Reading a nanobody interface with a fluke fatty acid-binding protein

The target is fatty acid-binding protein type IV from Fasciolidae, a family of parasitic flukes. Its site combines hydrophobic side chains from helices, strands and loops with polar groups that can make hydrogen bonds. The binder is a nanobody with three binding loops, CDR1 to CDR3. Every structure here is computed, and every change in binding is a prediction about the interface, with nothing measured.

Target sequence: MEAFVGKWKLDSYENVDAILNMLSFTDEEKEALLSNVVLELQIPKENTVKIHSNSNLFQQELVFPINEEFQTVSADGTSLRGIVEKISDTKVTYTQKHPILRVTATSEILNKANILTINFLGKKSTFKFQKI

Starting binder: QVQLQESGGGLVQSGGSLRLSCAASRNKYRPLAMGWYRQAPGNQRELVASILGKSIAYYVDSVKGRFTISRDIAENTVYLQMNSLNPEDTAVYYCKGHLGFFGSGIDYWGKGTQVTVSS

Predicted starting complex, target first:
């Protein structure tokens, strides 16, 4: 997880309209969500990750263990179980268990960039972050 | 700051129908999802139905086929049409707005509206 520690700024993204249109985002909301996006990842204690994310739309904070199921919320705010699994020192996967609104994601560090891929309702979006 | 106001609760006989409404205050950031929860005396608050965006709805099994959630994005209002009510549906019904994305967010709750179904 050490490779993920630090501040990351959104540099570019691909195919985000596929997901955001399903969520009924307006063009103004899309711009706000994708503007000035900064993620800060910390490891406050062993096996625990803290992510603070900020954009022009909202801020949020996530705290979760690695390789252990935890209680979280789906995109609609419904309580469910999720898990972040470490695949390698530079790659993690995330899975939520929801009968309909299942989210999976992969974050991988490639060439000093953090590449986040989100799969939701059969659509895939990719976000590229650069360390700052 | 989202403020939520429910209406449409009341007393109804078994087999009857009610329509709940919940208006969210207009502001810069509307909830991305809205939903209905209920709490019967002695029980924990439980999900009834949720709606993501305009039309992606989810229902718990006990209300599926009897209840319909819908949303007017422009008016920031969510509705719950409740048909074929039975006494087990008796509870305080709460509107929830969820402003967030994937695993996090801020929840806003209404004050609740009582639904009582007599036998």

Numbering runs sequentially along each chain, without an antibody numbering scheme. Substitutions are always in the binder, and target residues are marked as such. Each mutant is built on, and compared with, the best design so far, called the working design.

1. Would you expect Phe101 to Lys, in CDR3, to push predicted affinity up or down? Result: neither direction, it seems, so the working design stays. Phe101 rests against target Leu23 and Phe58. Lysine keeps Phe58, adds target Gln60 and hydrogen-bonds to the backbone of target Gln59. Its long carbon stem and polar tip may together make up for the lost ring.

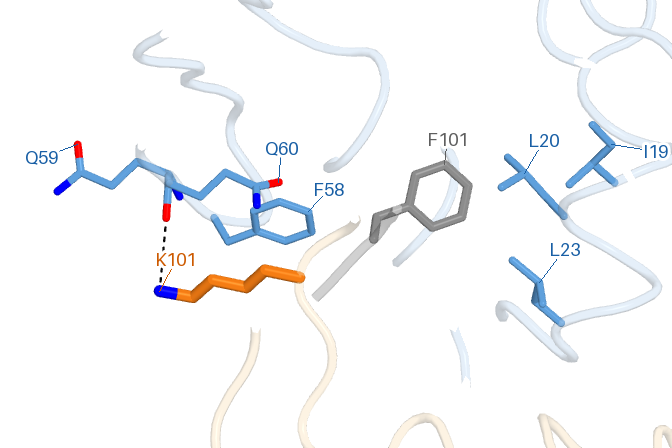
Phe101 to Lys near target Leu23, Phe58, Gln59 and Gln60, with the old side chain gray, the new one orange and target residues blue. Here and below, any dashes link polar atoms that lie close in one sampled model; the discussion ignores those that don't recur across predictions.

2. What happens to predicted binding when CDR3 carries Leu99 to Arg? Result: it probably improves, and this becomes the working design. Leucine has no lasting contact with the target, and arginine only grazes target Leu57, so the contacts leave the gain unexplained.

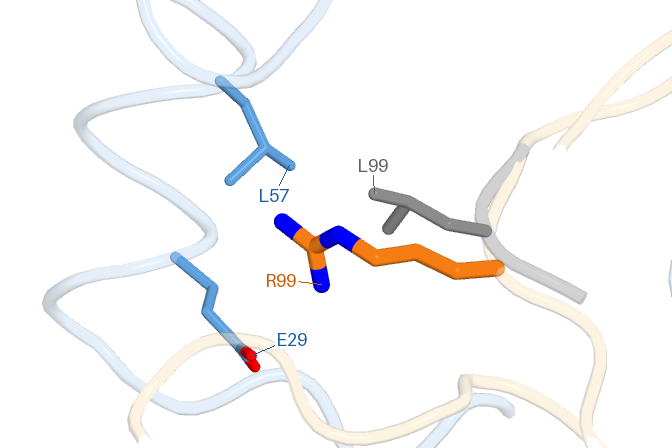
Leu99 to Arg beside target Glu29 and Leu57.

3. Weaker or stronger in the model: the binder with Phe101 to Leu? Result: stronger, and the substitution is kept. Leucine exchanges target Leu23 for Leu33 and still touches target Phe58, while its backbone hydrogen-bonds to target Gln60. A smaller hydrophobic side chain may let CDR3 settle more comfortably against this strand.

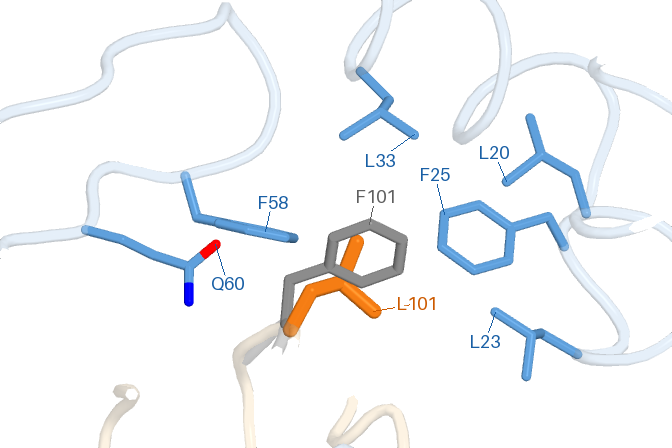
Phe101 to Leu among target Leu23, Phe25, Leu33, Phe58 and Gln60.

4. Say we engineer in Ala33 to Pro, Tyr58 to Ile and Gly103 to Glu, one in each loop. Gain, loss or no real change? Result: a large predicted loss, so the mutant is dropped. Proline still touches target Asp76, but Ile58 keeps only Ile100 of the target's His98, Pro99 and Ile100, adding target Leu101. Glu103 contacts target Leu62, Thr72 and Val73 but loses glycine's backbone pairing with Val73. The binder shifts, and its Ser50 lets go of target Asp76. Any of the three could be responsible.

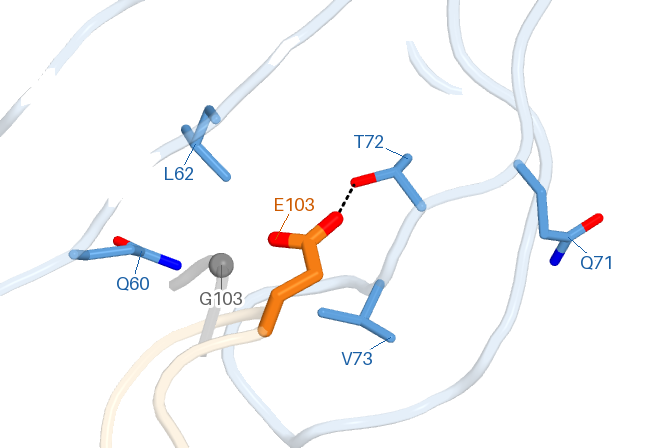
Gly103 to Glu near target Leu62, Thr72 and Val73, with the old binder laid onto the new pose.

5. Is there any binding benefit from Ala33 to Ser, Ile56 to Leu and Ile106 to Asp? Result: yes, a predicted benefit, and all three are carried forward. In CDR1, serine's hydroxyl adds hydrogen bonds to the backbone of target Ala75 and Asp76, which alanine's methyl cannot do. In CDR2, Leu56 trades target Met22 for Phe120 while keeping target Leu101 and Leu121. Position 106 in CDR3 has no stable contact either way. The binder's framework Tyr37 also gains a bond to the backbone of target Gly77. The new bonds plausibly help, though credit cannot be divided.

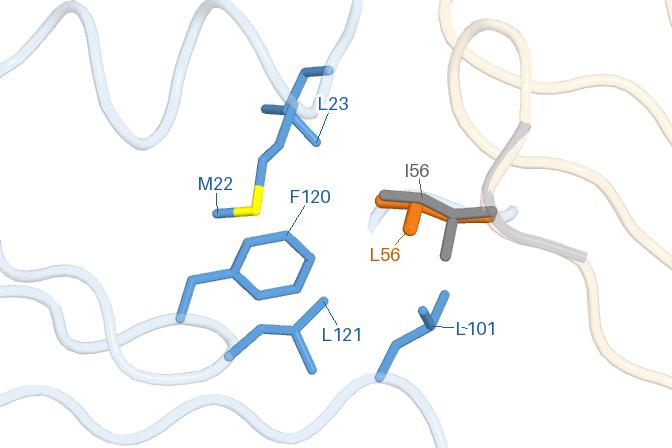
Ile56 to Leu among target Met22, Leu101, Phe120 and Leu121.

6. Do Leu32 to Phe, Phe102 to Leu and Ser104 to Asp make this a weaker binder? Result: no, a stronger one is predicted, and it becomes the working design. In CDR1, leucine touches only target Phe25, whereas the broader ring also covers target Leu57 and Phe58. In CDR3, Leu102 leaves target Ile118 for Tyr94 and Val103, and its backbone bonds to target Tyr94 as well as Gln60. Asp104 keeps the backbone pairing with target Glu61 but loses serine's side-chain bond. Better hydrophobic fit is a reasonable inference for the group.

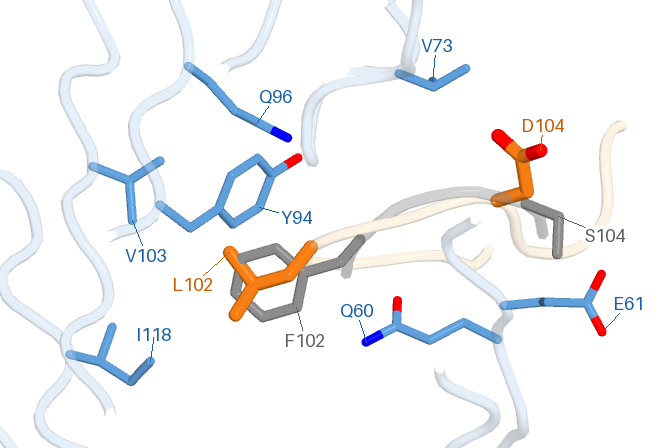
Phe102 to Leu and Ser104 to Asp near target Gln60, Glu61, Tyr94, Val103 and Ile118.

7. In your opinion, do Ser33 to Phe, His98 to Leu and Gly100 to Met move predicted affinity up or down? Result: far down, and the mutant is discarded. The model cannot place it reliably, so only the old contacts are informative. Ser33 and CDR3's His98 hydrogen-bond to the target backbone along Ser74 to Asp76, which neither replacement side chain can do. Methionine also adds bulk where Gly100 skims target Phe58, Gln60 and Ala75.

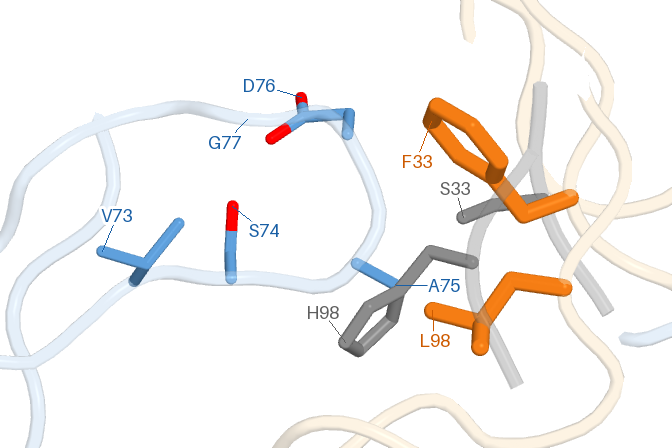
His98 to Leu and Ser33 to Phe beside target Val73 to Gly77.

8. What happens to modelled binding with Gly103 to Asn alone? Result: it probably deteriorates sharply, so glycine stays. Glycine bonds to target Gln60 through its backbone. Asparagine bonds to Gln60 too and touches target Leu62, but elsewhere the binder's Arg30, Leu56 and His98 lose contacts. The loop may need glycine's small size or its unusual backbone freedom.

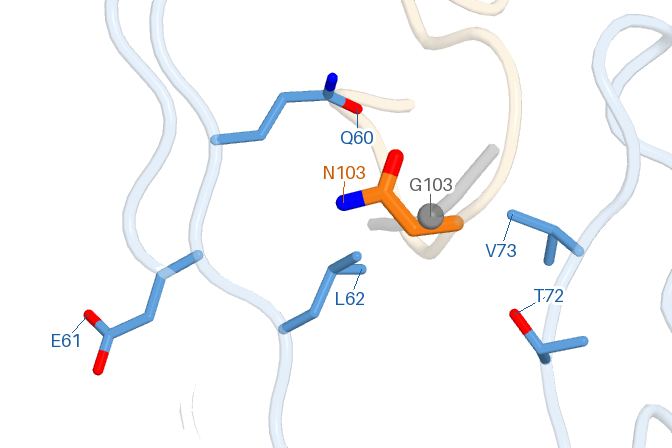
Gly103 to Asn near target Gln60, Leu62 and Val73.

9. Weaker or stronger: the binder with Ser50 to Gln in CDR2? Result: much weaker by prediction, and serine is retained. Serine sits against target Asp76 and hydrogen-bonds to it. Glutamine bonds instead to that residue's backbone and to target Thr78, while the binder's Tyr37 loses its bond to target Gly77. The longer side chain seems to spoil a close fit despite forming bonds of its own.

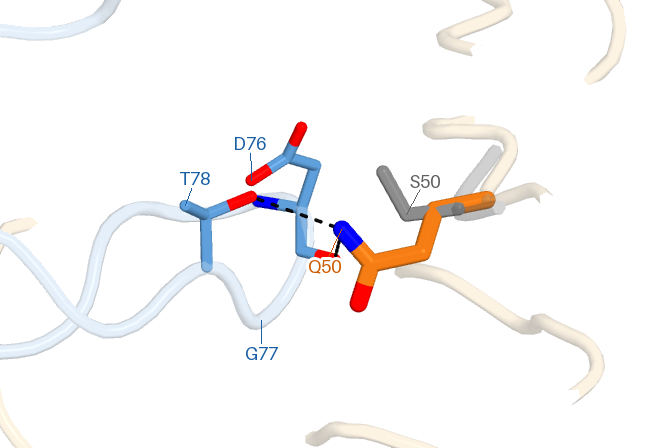
Ser50 to Gln beside target Asp76, Gly77 and Thr78.

10. Suppose we introduce Gly53 to Gln, Gly100 to Tyr and Asp104 to Val. Gain, loss or no real change? Result: a heavy predicted loss, and none is kept. No trustworthy placement emerges. In the working design, CDR2's Gly53 lies just at target Leu23 and Ser24, and Gly100 is similarly close to the surface, so new side chains might crowd both spots. Valine could also disturb the backbone pairing with target Glu61.

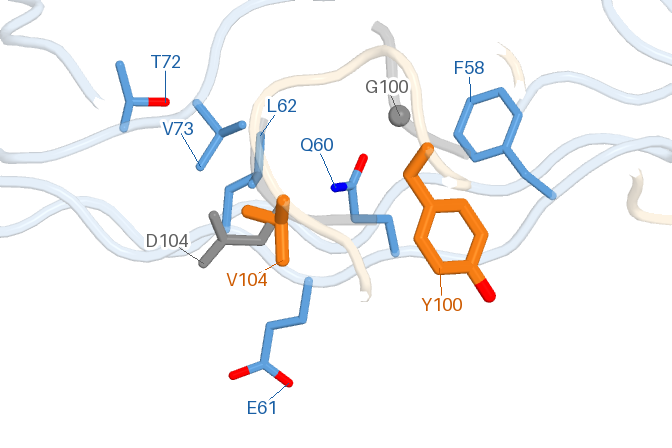
Asp104 to Val and Gly100 to Tyr near target Phe58, Gln60, Glu61 and Val73.

11. Is there any binding benefit from Phe32 to Leu, Ser33 to Ala and Leu56 to Ile? Result: none. Together they are a predicted liability and are set aside. All three restore starting residues. Leu32 loses target Leu57 and Phe58, Ala33 loses serine's hydrogen bonds, and Ile56 keeps target Phe120 but loses Met22, Leu101 and Leu121. This supports the earlier substitutions as a set.

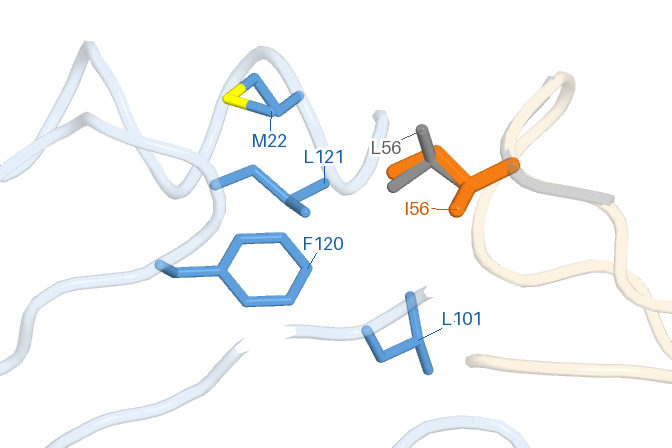
Leu56 to Ile among target Met22, Leu101, Phe120 and Leu121.

12. Does Leu52 to Phe in CDR2 make this a weaker binder? Result: yes, far weaker in the model, so leucine stays. The ring keeps leucine's contacts with target Leu23, Ala75, Asp76 and Leu101 and adds target Phe120. However, the binder's Leu56 loses target Met22, its Leu101 loses target Phe25, and its Leu102 loses the bond to target Gln60. The extra bulk may unseat other parts of the interface.

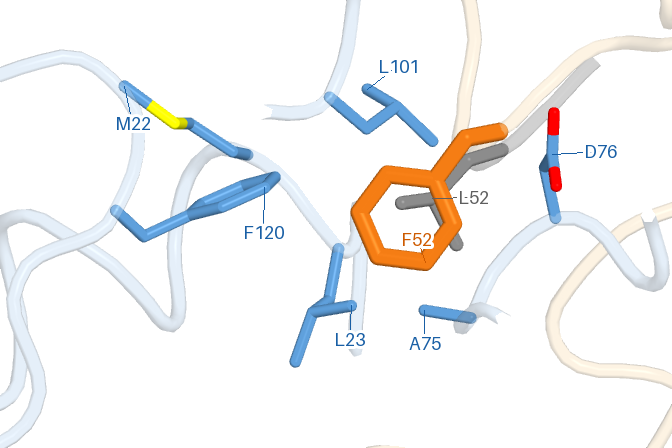
Leu52 to Phe among target Leu23, Ala75, Asp76, Leu101 and Phe120.

13. Which way would you say Gly53 to Gln, Gly100 to Ile and Gly105 to Asn push predicted affinity? Result: steeply down, and the working design stands. Gln53 now presses on target Leu23 and Phe25, and Ile100 on target Ala75, while CDR3's Asn105 loses glycine's faint touch on target Gln59 and Gln60. The binder moves, and its Arg30 loses a salt bridge to target Glu29. Some of these glycines probably permit a close approach.

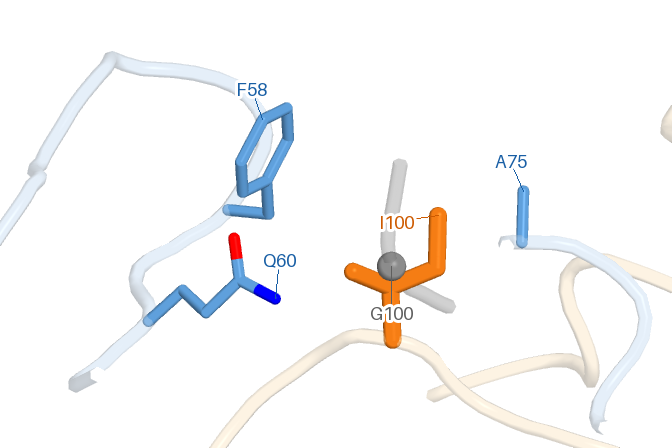
Gly100 to Ile near target Phe58, Gln60 and Ala75.

14. What happens to predicted binding with Phe32 to Trp, Ala57 to Met and Leu101 to Asp? Result: it probably deteriorates greatly, and the mutant is dropped. Its position on the target is uncertain. Aspartate would put a short, charged side chain where leucine meets target Phe25 and Phe58, and tryptophan may be too large for the same patch. Ala57, in CDR2, has no persistent contact to lose.

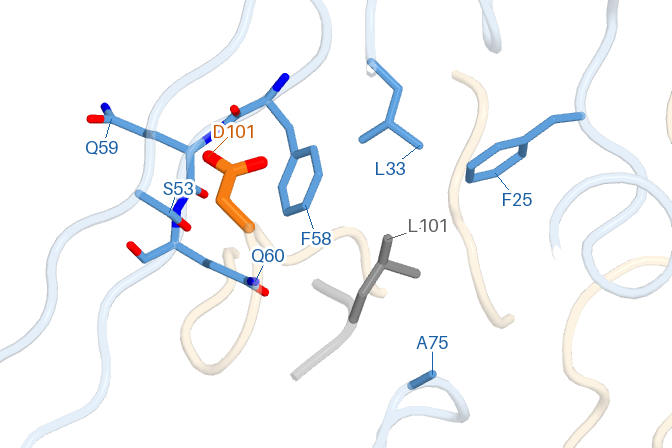
Leu101 to Asp near target Phe25, Phe58 and Gln60, with the mutant laid onto the earlier design's pose.

15. Weaker or stronger: the binder with Tyr58 to His, Leu102 to Phe and Asp104 to Ser? Result: weaker, the model predicts, so none is adopted. His58 keeps tyrosine's partners, target His98, Pro99 and Ile100. Phe102 gains target Leu62 and Ile118 but loses target Val103 and the bond to Tyr94. Ser104 reaches target Glu61 by its side chain instead of pairing backbones. The lost backbone bonds may matter, but no substitution is isolated.

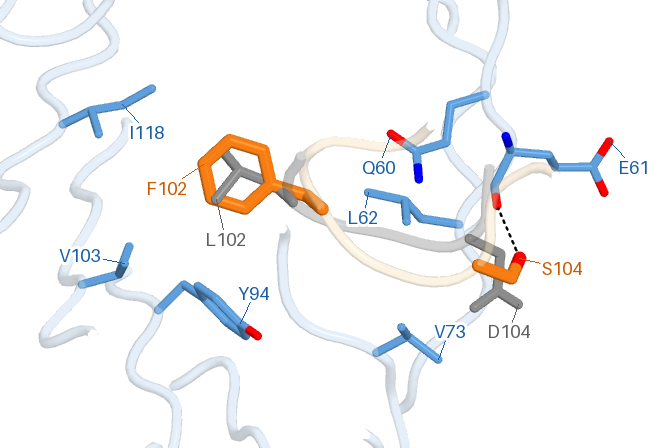
Leu102 to Phe and Asp104 to Ser near target Glu61, Leu62, Tyr94, Val103 and Ile118.

16. Say we build in Ser33 to Ala, Leu101 to Asn and Asp104 to Glu. Gain, loss or no real change? Result: a large predicted loss, leaving the working design as it is. Ala33 gives up its hydrogen bonds, Asn101 leaves target Phe25 and Phe58 and merely brushes target Gln60 and Val73, and Glu104 loses hold of target Glu61. The binder's Phe32 also slips off target Leu57 and Phe58. Polar and hydrophobic anchors appear to go together here.

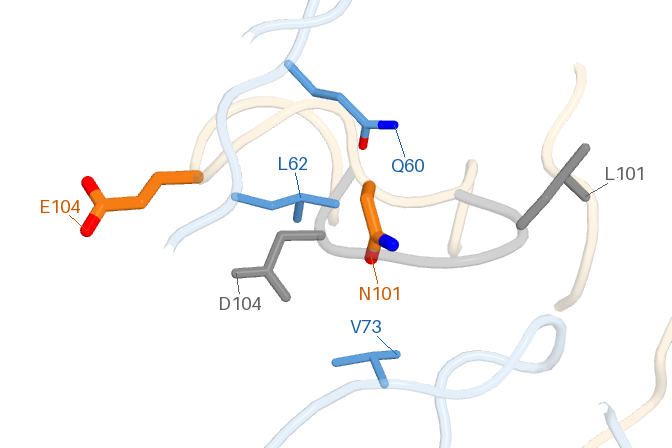
Leu101 to Asn and Asp104 to Glu near target Gln60, Leu62 and Val73, with the old binder laid onto the new pose.

17. Is there any binding benefit from Gly103 to Lys? Result: none. It is a severe predicted liability, and glycine stays. Lysine loses the backbone bond to target Gln60 and only skirts target Thr72 to Ala75, while the binder's Phe32 and Ser33 lose contacts. With asparagine also unfavorable on its own, the likeliest reading is that this position has little tolerance for a side chain.

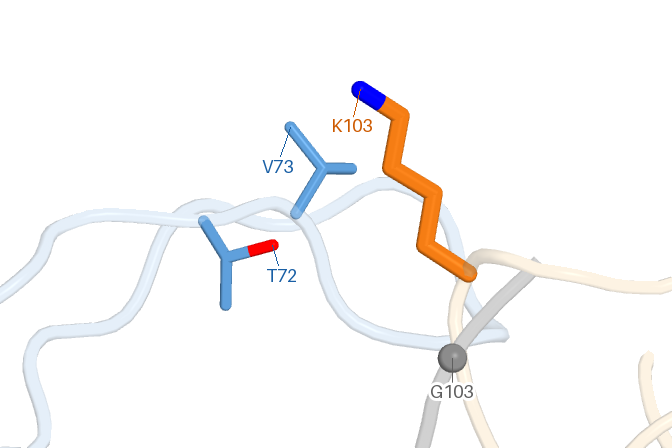
Gly103 to Lys near target Thr72 and Val73, with the old binder laid onto the new pose.

The best design overall is mutant 6, predicted to bind far better than the start, with a confidently modelled interface. It carries Leu32 to Phe, Ala33 to Ser, Ile56 to Leu, Leu99 to Arg, Phe101 to Leu, Phe102 to Leu, Ser104 to Asp and Ile106 to Asp.

Final binder: QVQLQESGGGLVQSGGSLRLSCAASRNKYRPFSMGWYRQAPGNQRELVASILGKSLAYYVDSVKGRFTISRDIAENTVYLQMNSLNPEDTAVYYCKGHRGLLGDGDDYWGKGTQVTVSS

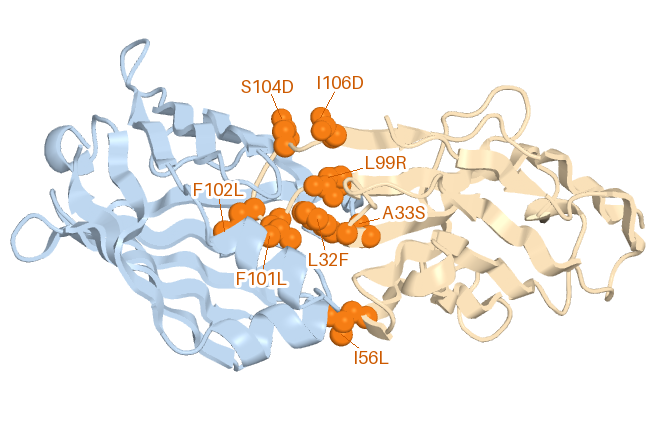
The whole final complex, with the target pale blue, the binder pale orange and side chains that differ from the start as orange spheres.

For this target, the predictions favor hydrophobic side chains of well-matched size. The binder's Phe32 and Leu101 cover the patch around target Phe25 and Phe58, and its Leu102 meets target Tyr94 and Val103. Its Leu52 and Leu56 fill the region around target Met22, Leu23 and Leu101, with Tyr58 on the target's His98 to Ile100 loop.

They also favor small polar side chains, the binder's Ser33 and Ser50, at target Asp76, with the binder's Tyr37, Lys96 and His98 bonding to nearby target backbone. The binder's Arg30 pairs with target Glu29, and its Arg99 ends up bonded to the backbone of target Leu57. CDR3's own backbone bonds to target Gln60 and Glu61, with glycine preferred at 103.

The clearest things to avoid, each tested alone, are a ring at binder position 52, a longer side chain at 50 and replacing Gly103. Side chains on the binder's Gly53 and Gly100, and short polar residues at its position 101, also look unfavorable, though only in combinations. An added contact is no advantage in these predictions if it unseats the ones already there.